# Reading the interface of a minibinder against an ArsR-type protein

The surface this binder covers is a largely helical patch of an HTH arsR-type domain-containing protein from Methanomicrobiales. Methionines, leucines and valines make much of it greasy, with polar and charged residues alongside. The binder is a helical miniprotein of 93 residues that meets the patch mainly through helices 1 and 4.

Target sequence: MGFSGCCPADSDLENAWRNDLEREVREINSSVFDDVAEMMKIIANPLRIKILFLLEKKDHSVYELMYVLKEPQNLLSYNLGVLKKAGLLESYYRSRHKTYRLTAEQSAPLIRCLKQVLFP

Starting binder sequence: GIEDASPETLAKNRAAAKEFRALLRKLKRKDPKAYRFAMRQLERIYGEPIGEEELEEALVELMNSTPEKRAALAELLTIVFALIRHADKLANQ

All structures and binding effects here come from computation, and none has been measured. Each round makes one or two replacements in the binder, starting from the best design so far.

## Helix 4 and the surface around target M39

Round 1 makes the replacement A82->I in helix 4, where the alanine rests against target V36 and M39. Grafting it onto the starting design loosens the predicted grip on the target. Isoleucine touches the same residues, but its neighbours suffer: binder T78 loses target I43, binder F81 loses target M39, and binder L83 loses target V36. The larger side chain probably props the helix away from the surface.

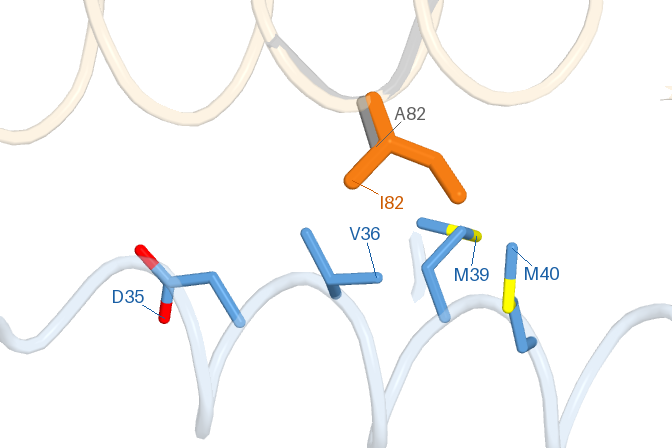
A82->I is shown with the old side chain in gray, the new one in orange, and target D35, V36, M39 and M40 in blue. Throughout, dashed lines are the polar contacts of just the one model drawn; the text goes by what most predictions agree on, which may be fewer bonds.

Round 2 combines A74->G and R85->Y, both in helix 4. The alanine touches target L118, while the arginine lies against target M39 and hydrogen bonds to the backbone of target A86. Relative to the starting design, predicted binding deteriorates. Glycine only grazes target L114 and V117, and tyrosine keeps M39 without the hydrogen bond. Binder K26 gains a bond to the backbone of target E105, apparently too little to compensate. Either replacement could be responsible.

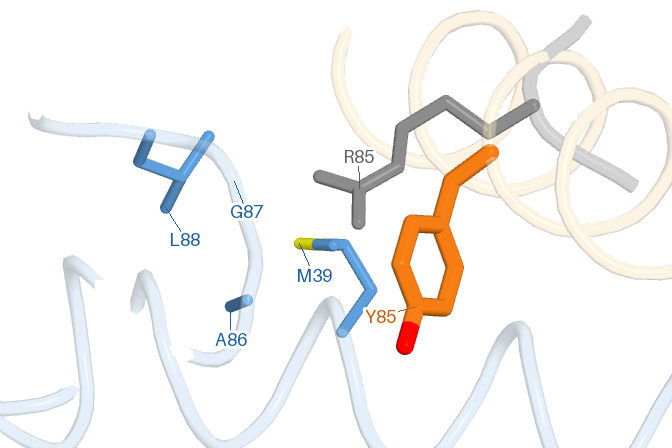
R85->Y is shown beside target M39, A86, G87 and L88.

Round 3 pairs A74->M, at the contact with target L118, with F81->V. This helix 4 phenylalanine sits among target M39, L88, Q106, S107 and L110. It would seem that the pair leaves modelled affinity lower. Methionine reaches target L114, V117 and L118, but valine retains only L110, and binder M63 and L73 both lose target V117. Vacating the ring's pocket is a plausible cause, though methionine may also crowd its neighbours.

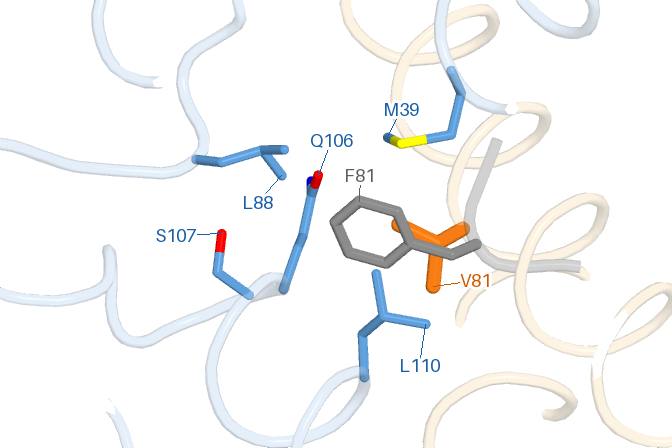
F81->V is shown among target M39, L88, Q106, S107 and L110.

Round 4 tries F81->H alone in that same pocket. For this variant, the computed strength of binding shrinks. Histidine still touches target M39, L88 and L110 and adds a hydrogen bond to the backbone of target Q106, but the contact with target S107 goes. A smaller, more polar ring seems a poor trade in these mostly nonpolar surroundings, even with the added bond.

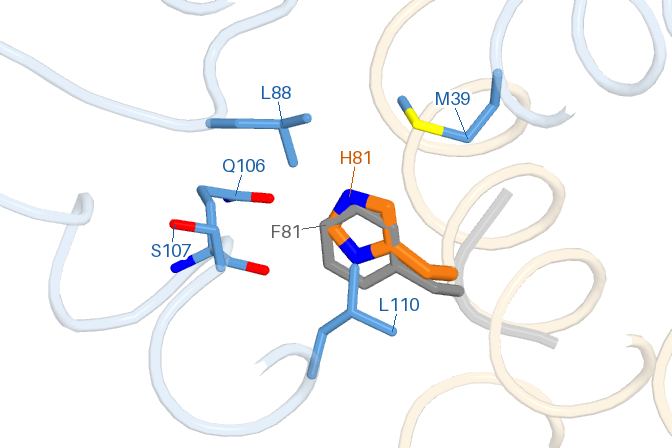
F81->H is shown with target M39, L88, Q106, S107 and L110.

## Helix 1 and the far end of helix 4

Round 5 makes A16->I in helix 1 and R85->Q in helix 4. The alanine touches target C113 and Q116, and the arginine contacts target M39 and the backbone of A86. With these replacements, predicted binding improves, and both are carried forward. Isoleucine adds target R112 to the alanine's contacts, while glutamine keeps the backbone hydrogen bond and gives up M39. Binder M63 also picks up target Q116. Fuller packing along helix 1 may help, but neither replacement can take the credit alone.

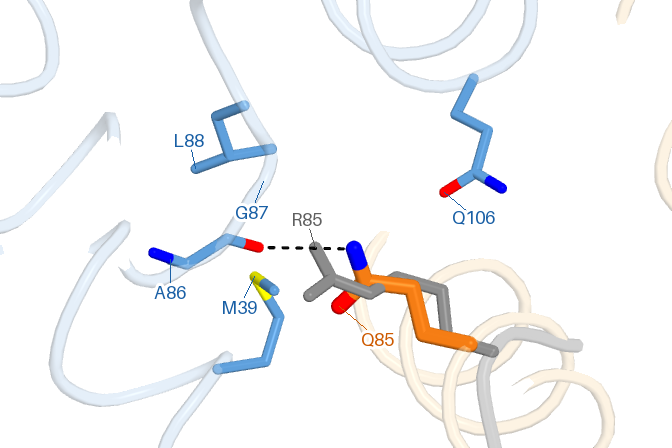
R85->Q is shown near target M39, A86, G87, L88 and Q106.

Round 6 trims the new isoleucine, which touches target R112, C113 and Q116, with I16->V. Grafting this onto the best design so far leaves its predicted grip about the same. Valine keeps C113 and Q116 and falls short of R112, which suggests that this extra reach is worth little. Isoleucine stays in the design.

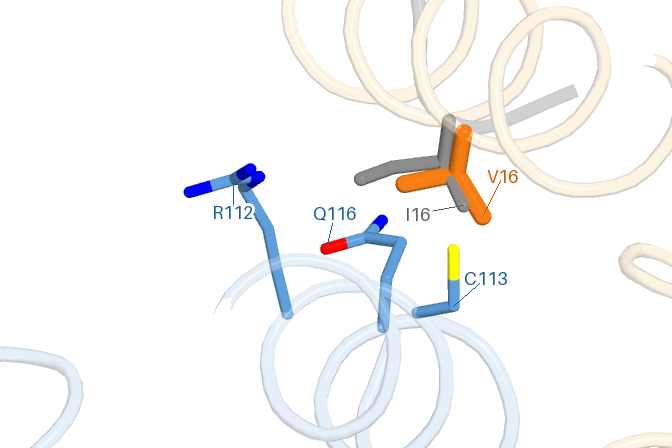
I16->V is shown against target R112, C113 and Q116.

Round 7 tests L23->F, further along helix 1, where leucine makes no lasting contact with the target. Relative to the best design so far, computed binding improves, and the replacement is kept. The ring settles against target P109 and L110. It probably spans a gap that leucine cannot, covering nonpolar surface without costing contacts elsewhere.

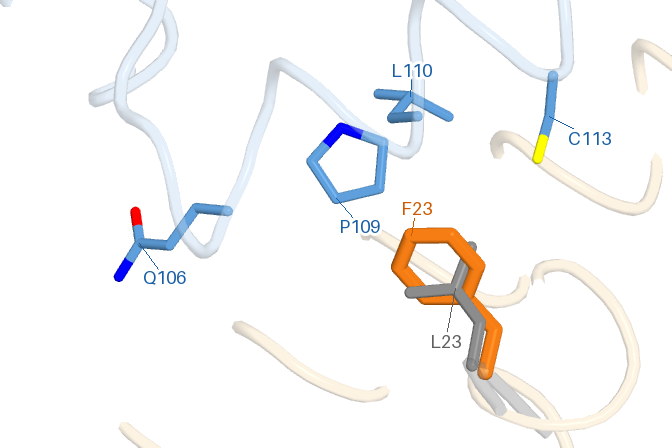
L23->F is shown facing target Q106, P109, L110 and C113.

Round 8 tests Q85->F in helix 4, where the glutamine by now only brushes target M39 and A86. This appears to leave predicted affinity lower. The ring lies against target M39 and G87, while binder I79 loses target V36. Together with the earlier tyrosine variant, this hints that an aromatic ring here disturbs the seating of the helix more than it helps.

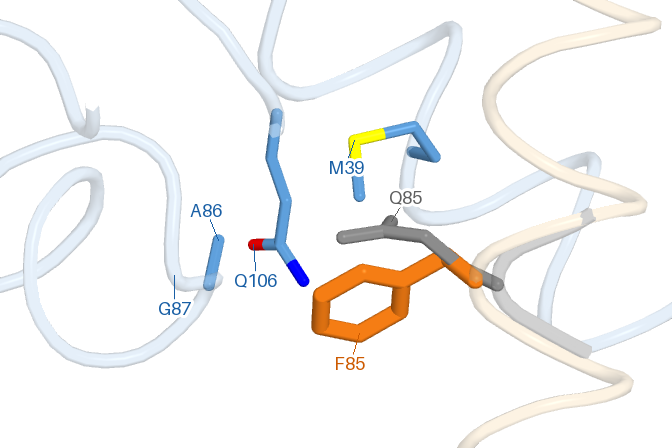
Q85->F is shown beside target M39, A86, G87 and Q106.

## The middle of helix 4 and the salt bridge to target R112

Round 9 makes L77->V in helix 4, where leucine nestles against target L110, C113 and L114. For this variant, the predicted strength of binding shrinks sharply. Valine reaches only L114. Being shorter and branched close to the backbone, it likely leaves a hollow in the hydrophobic centre of the interface.

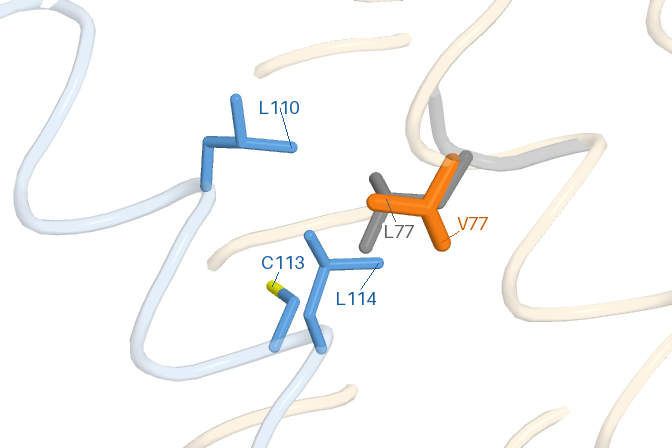
L77->V is shown with target L110, C113 and L114.

Round 10 moves next door with T78->I. In the best design so far, this threonine touches target M40 and I43. With isoleucine, modelled binding improves, and the replacement is carried forward. The new side chain keeps those contacts and adds target M39 and L114. Isoleucine branches like threonine but is larger and has no hydroxyl, so it plausibly fills this greasy site without burying a polar group.

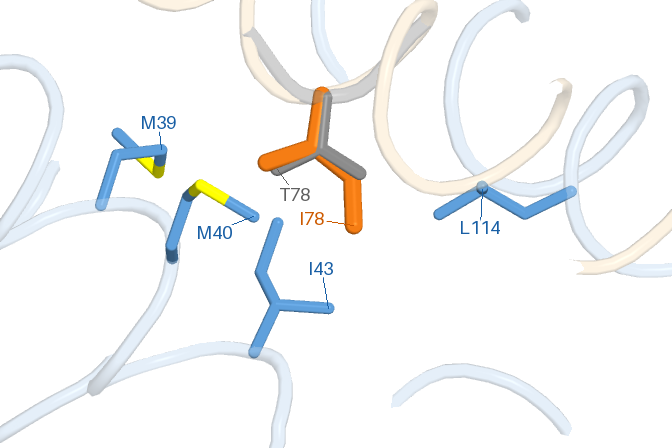
T78->I is shown among target M39, M40, I43 and L114.

Round 11 combines E19->D in helix 1 with A38->V in helix 2. The glutamate lies along target R112 and C113 and forms a salt bridge with that arginine, while the alanine has no regular contact with the target. Against the best design so far, expected binding deteriorates. Aspartate preserves the salt bridge but loses the packing, and valine still does not engage the target. Glutamate's extra length may matter, although an effect of valine on the binder's own fold cannot be excluded.

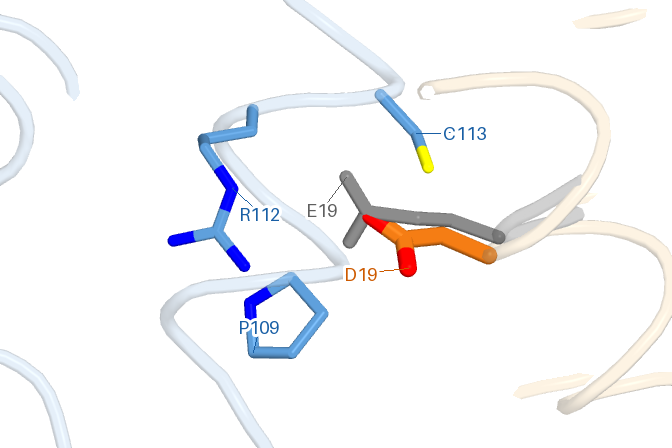
E19->D is shown near target P109, R112 and C113.

Round 12 tries I78->H, replacing the isoleucine that touches target M39, M40, I43 and L114. It would seem that this leaves computed affinity far lower. Histidine holds only M40 and I43, and binder I79 loses target V36. As with threonine, a polar side chain appears ill suited to this site, and the flat ring may add a mismatch in shape.

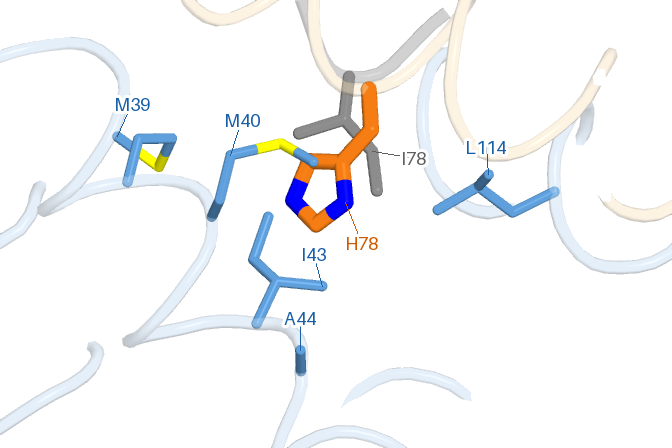
I78->H is shown with target M39, M40, I43, A44 and L114.

Round 13 makes E19->P, at the glutamate that pairs with target R112 and touches target C113. For this variant, predicted binding strength falls steeply. Proline makes no sustained target contact, binder N13 loses its hydrogen bond to target Q116, and binder I16 loses target R112. Proline carries no charge and cannot donate a backbone hydrogen bond, so it probably distorts helix 1 as well as removing the salt bridge.

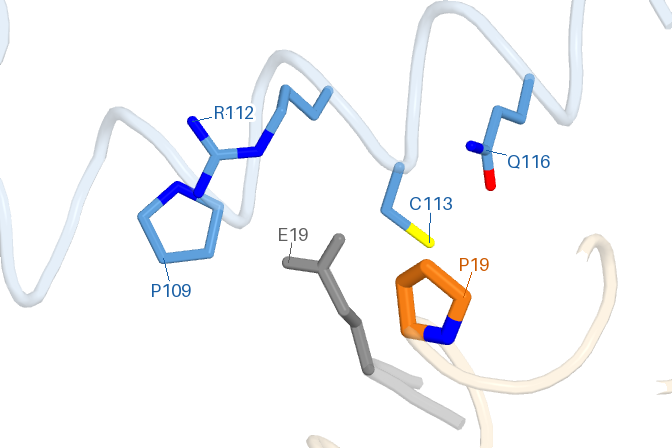
E19->P is shown beside target P109, R112, C113 and Q116.

## Along helix 4, from target V117 to V36

Round 14 pairs K26->Q in helix 1 with R70->F in helix 4. The lysine has no consistent target contact. The arginine hydrogen bonds to the backbone of target V117 and rests on that residue and target P120. With this pair, predicted binding weakens greatly. The variant has no reliable modelled placement on the target, so its contacts cannot be read. Phenylalanine cannot supply the arginine's hydrogen bond, which makes it the likelier culprit, but that remains a guess.

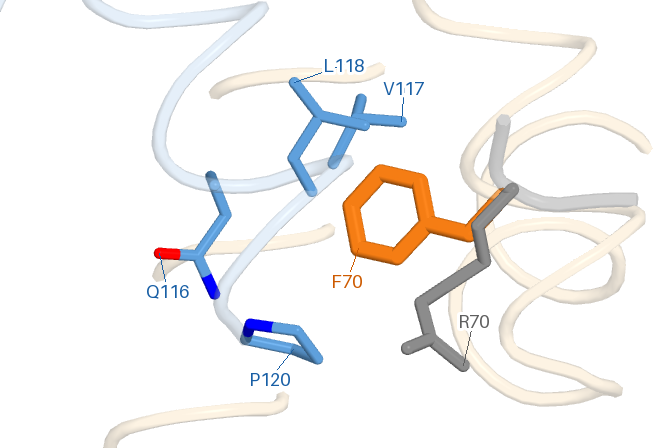
R70->F is shown with target Q116, V117, L118 and P120, with the variant laid onto the earlier design's pose.

Round 15 tests L73->F in helix 4, where leucine touches target V117. Grafting it onto the best design so far loosens the modelled grip. Phenylalanine touches the same valine, and binder E19 gains a contact with target P109. The contacts do not explain this result.

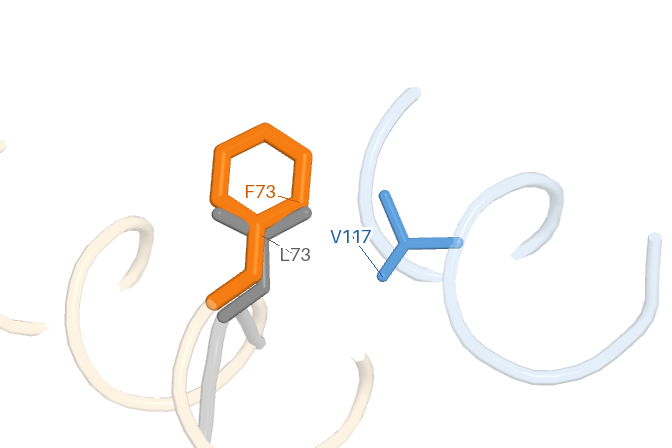
L73->F is shown next to target V117.

Round 16 tries A82->W, at the alanine facing target V36 and M39. Relative to the best design so far, predicted binding deteriorates badly. Tryptophan adds target D35, and binder F37 meets target F33. However, binder F81 loses target M39 and L88, and binder H86 loses target S31. As with isoleucine at this position, extra bulk seems to lever neighbouring side chains out of place.

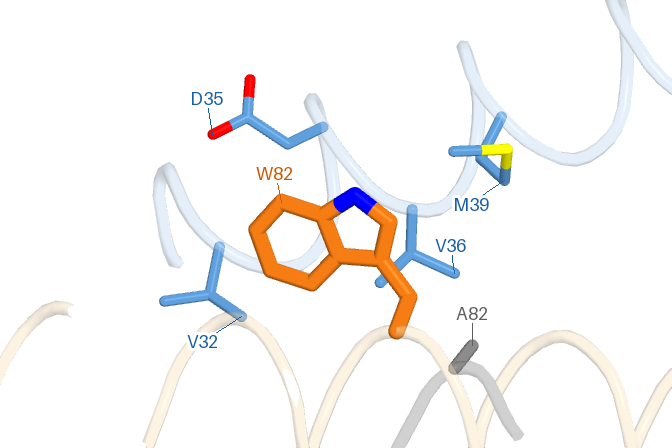
A82->W is shown against target V32, D35, V36 and M39.

Round 17 combines L77->I and F81->M in helix 4. The leucine touches target L110, C113 and L114, and the phenylalanine touches target M39, L88, Q106, S107 and L110. The pair appears to leave expected affinity far lower. Isoleucine keeps the leucine's partners, while methionine gains target I43 but loses Q106 and S107. Binder I16 also loses target R112, and binder M63 loses target V117. Both new residues are hydrophobic, so shape is the likely issue, though their effects cannot be separated.

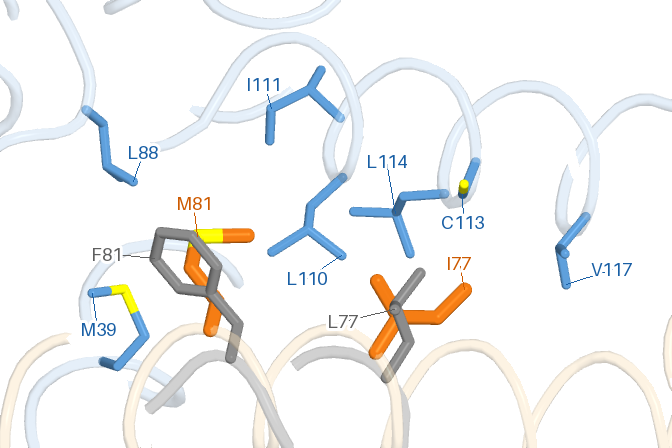
F81->M and L77->I are shown among target M39, L88, L110, C113 and L114.

## What this target wants from a binder

The best design overall is the one from round 10, carrying A16->I, L23->F, T78->I and R85->Q. It is predicted to bind far better than the starting design, and its interface is modelled with confidence.

Final binder sequence: GIEDASPETLAKNRAIAKEFRAFLRKLKRKDPKAYRFAMRQLERIYGEPIGEEELEEALVELMNSTPEKRAALAELLIIVFALIQHADKLANQ

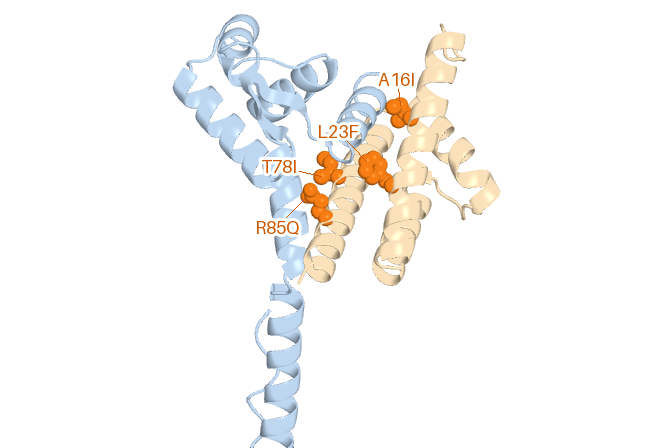
The whole final complex is shown with the target in pale blue, the binder in pale orange, and side chains that differ from the start as orange spheres.

The predictions favor a closely fitted hydrophobic face on binder helix 4. That means leucine at 77 against target L110, C113 and L114, isoleucine at 78 against target M39, M40, I43 and L114, and phenylalanine at 81 in the pocket by target L88. Binder position 82 does best as a small alanine, which seems to let these residues sit close.

On binder helix 1, they favor phenylalanine at 23 to reach target P109 and L110, glutamate at 19 to pair with target R112, and either isoleucine or valine at 16. Polar contacts border the modelled core: binder R70 bonds to the backbone of target V117, binder N13 to target Q116, and binder H86 and K89 to target D35. None of those is tested on its own.

The predictions argue against bulk at binder position 82, a shorter side chain at 77, polar rings at 78 or 81, aromatic rings at 73 or 85, and proline at 19. A larger side chain looks most useful where it fills an open nonpolar space and leaves its neighbours' contacts intact.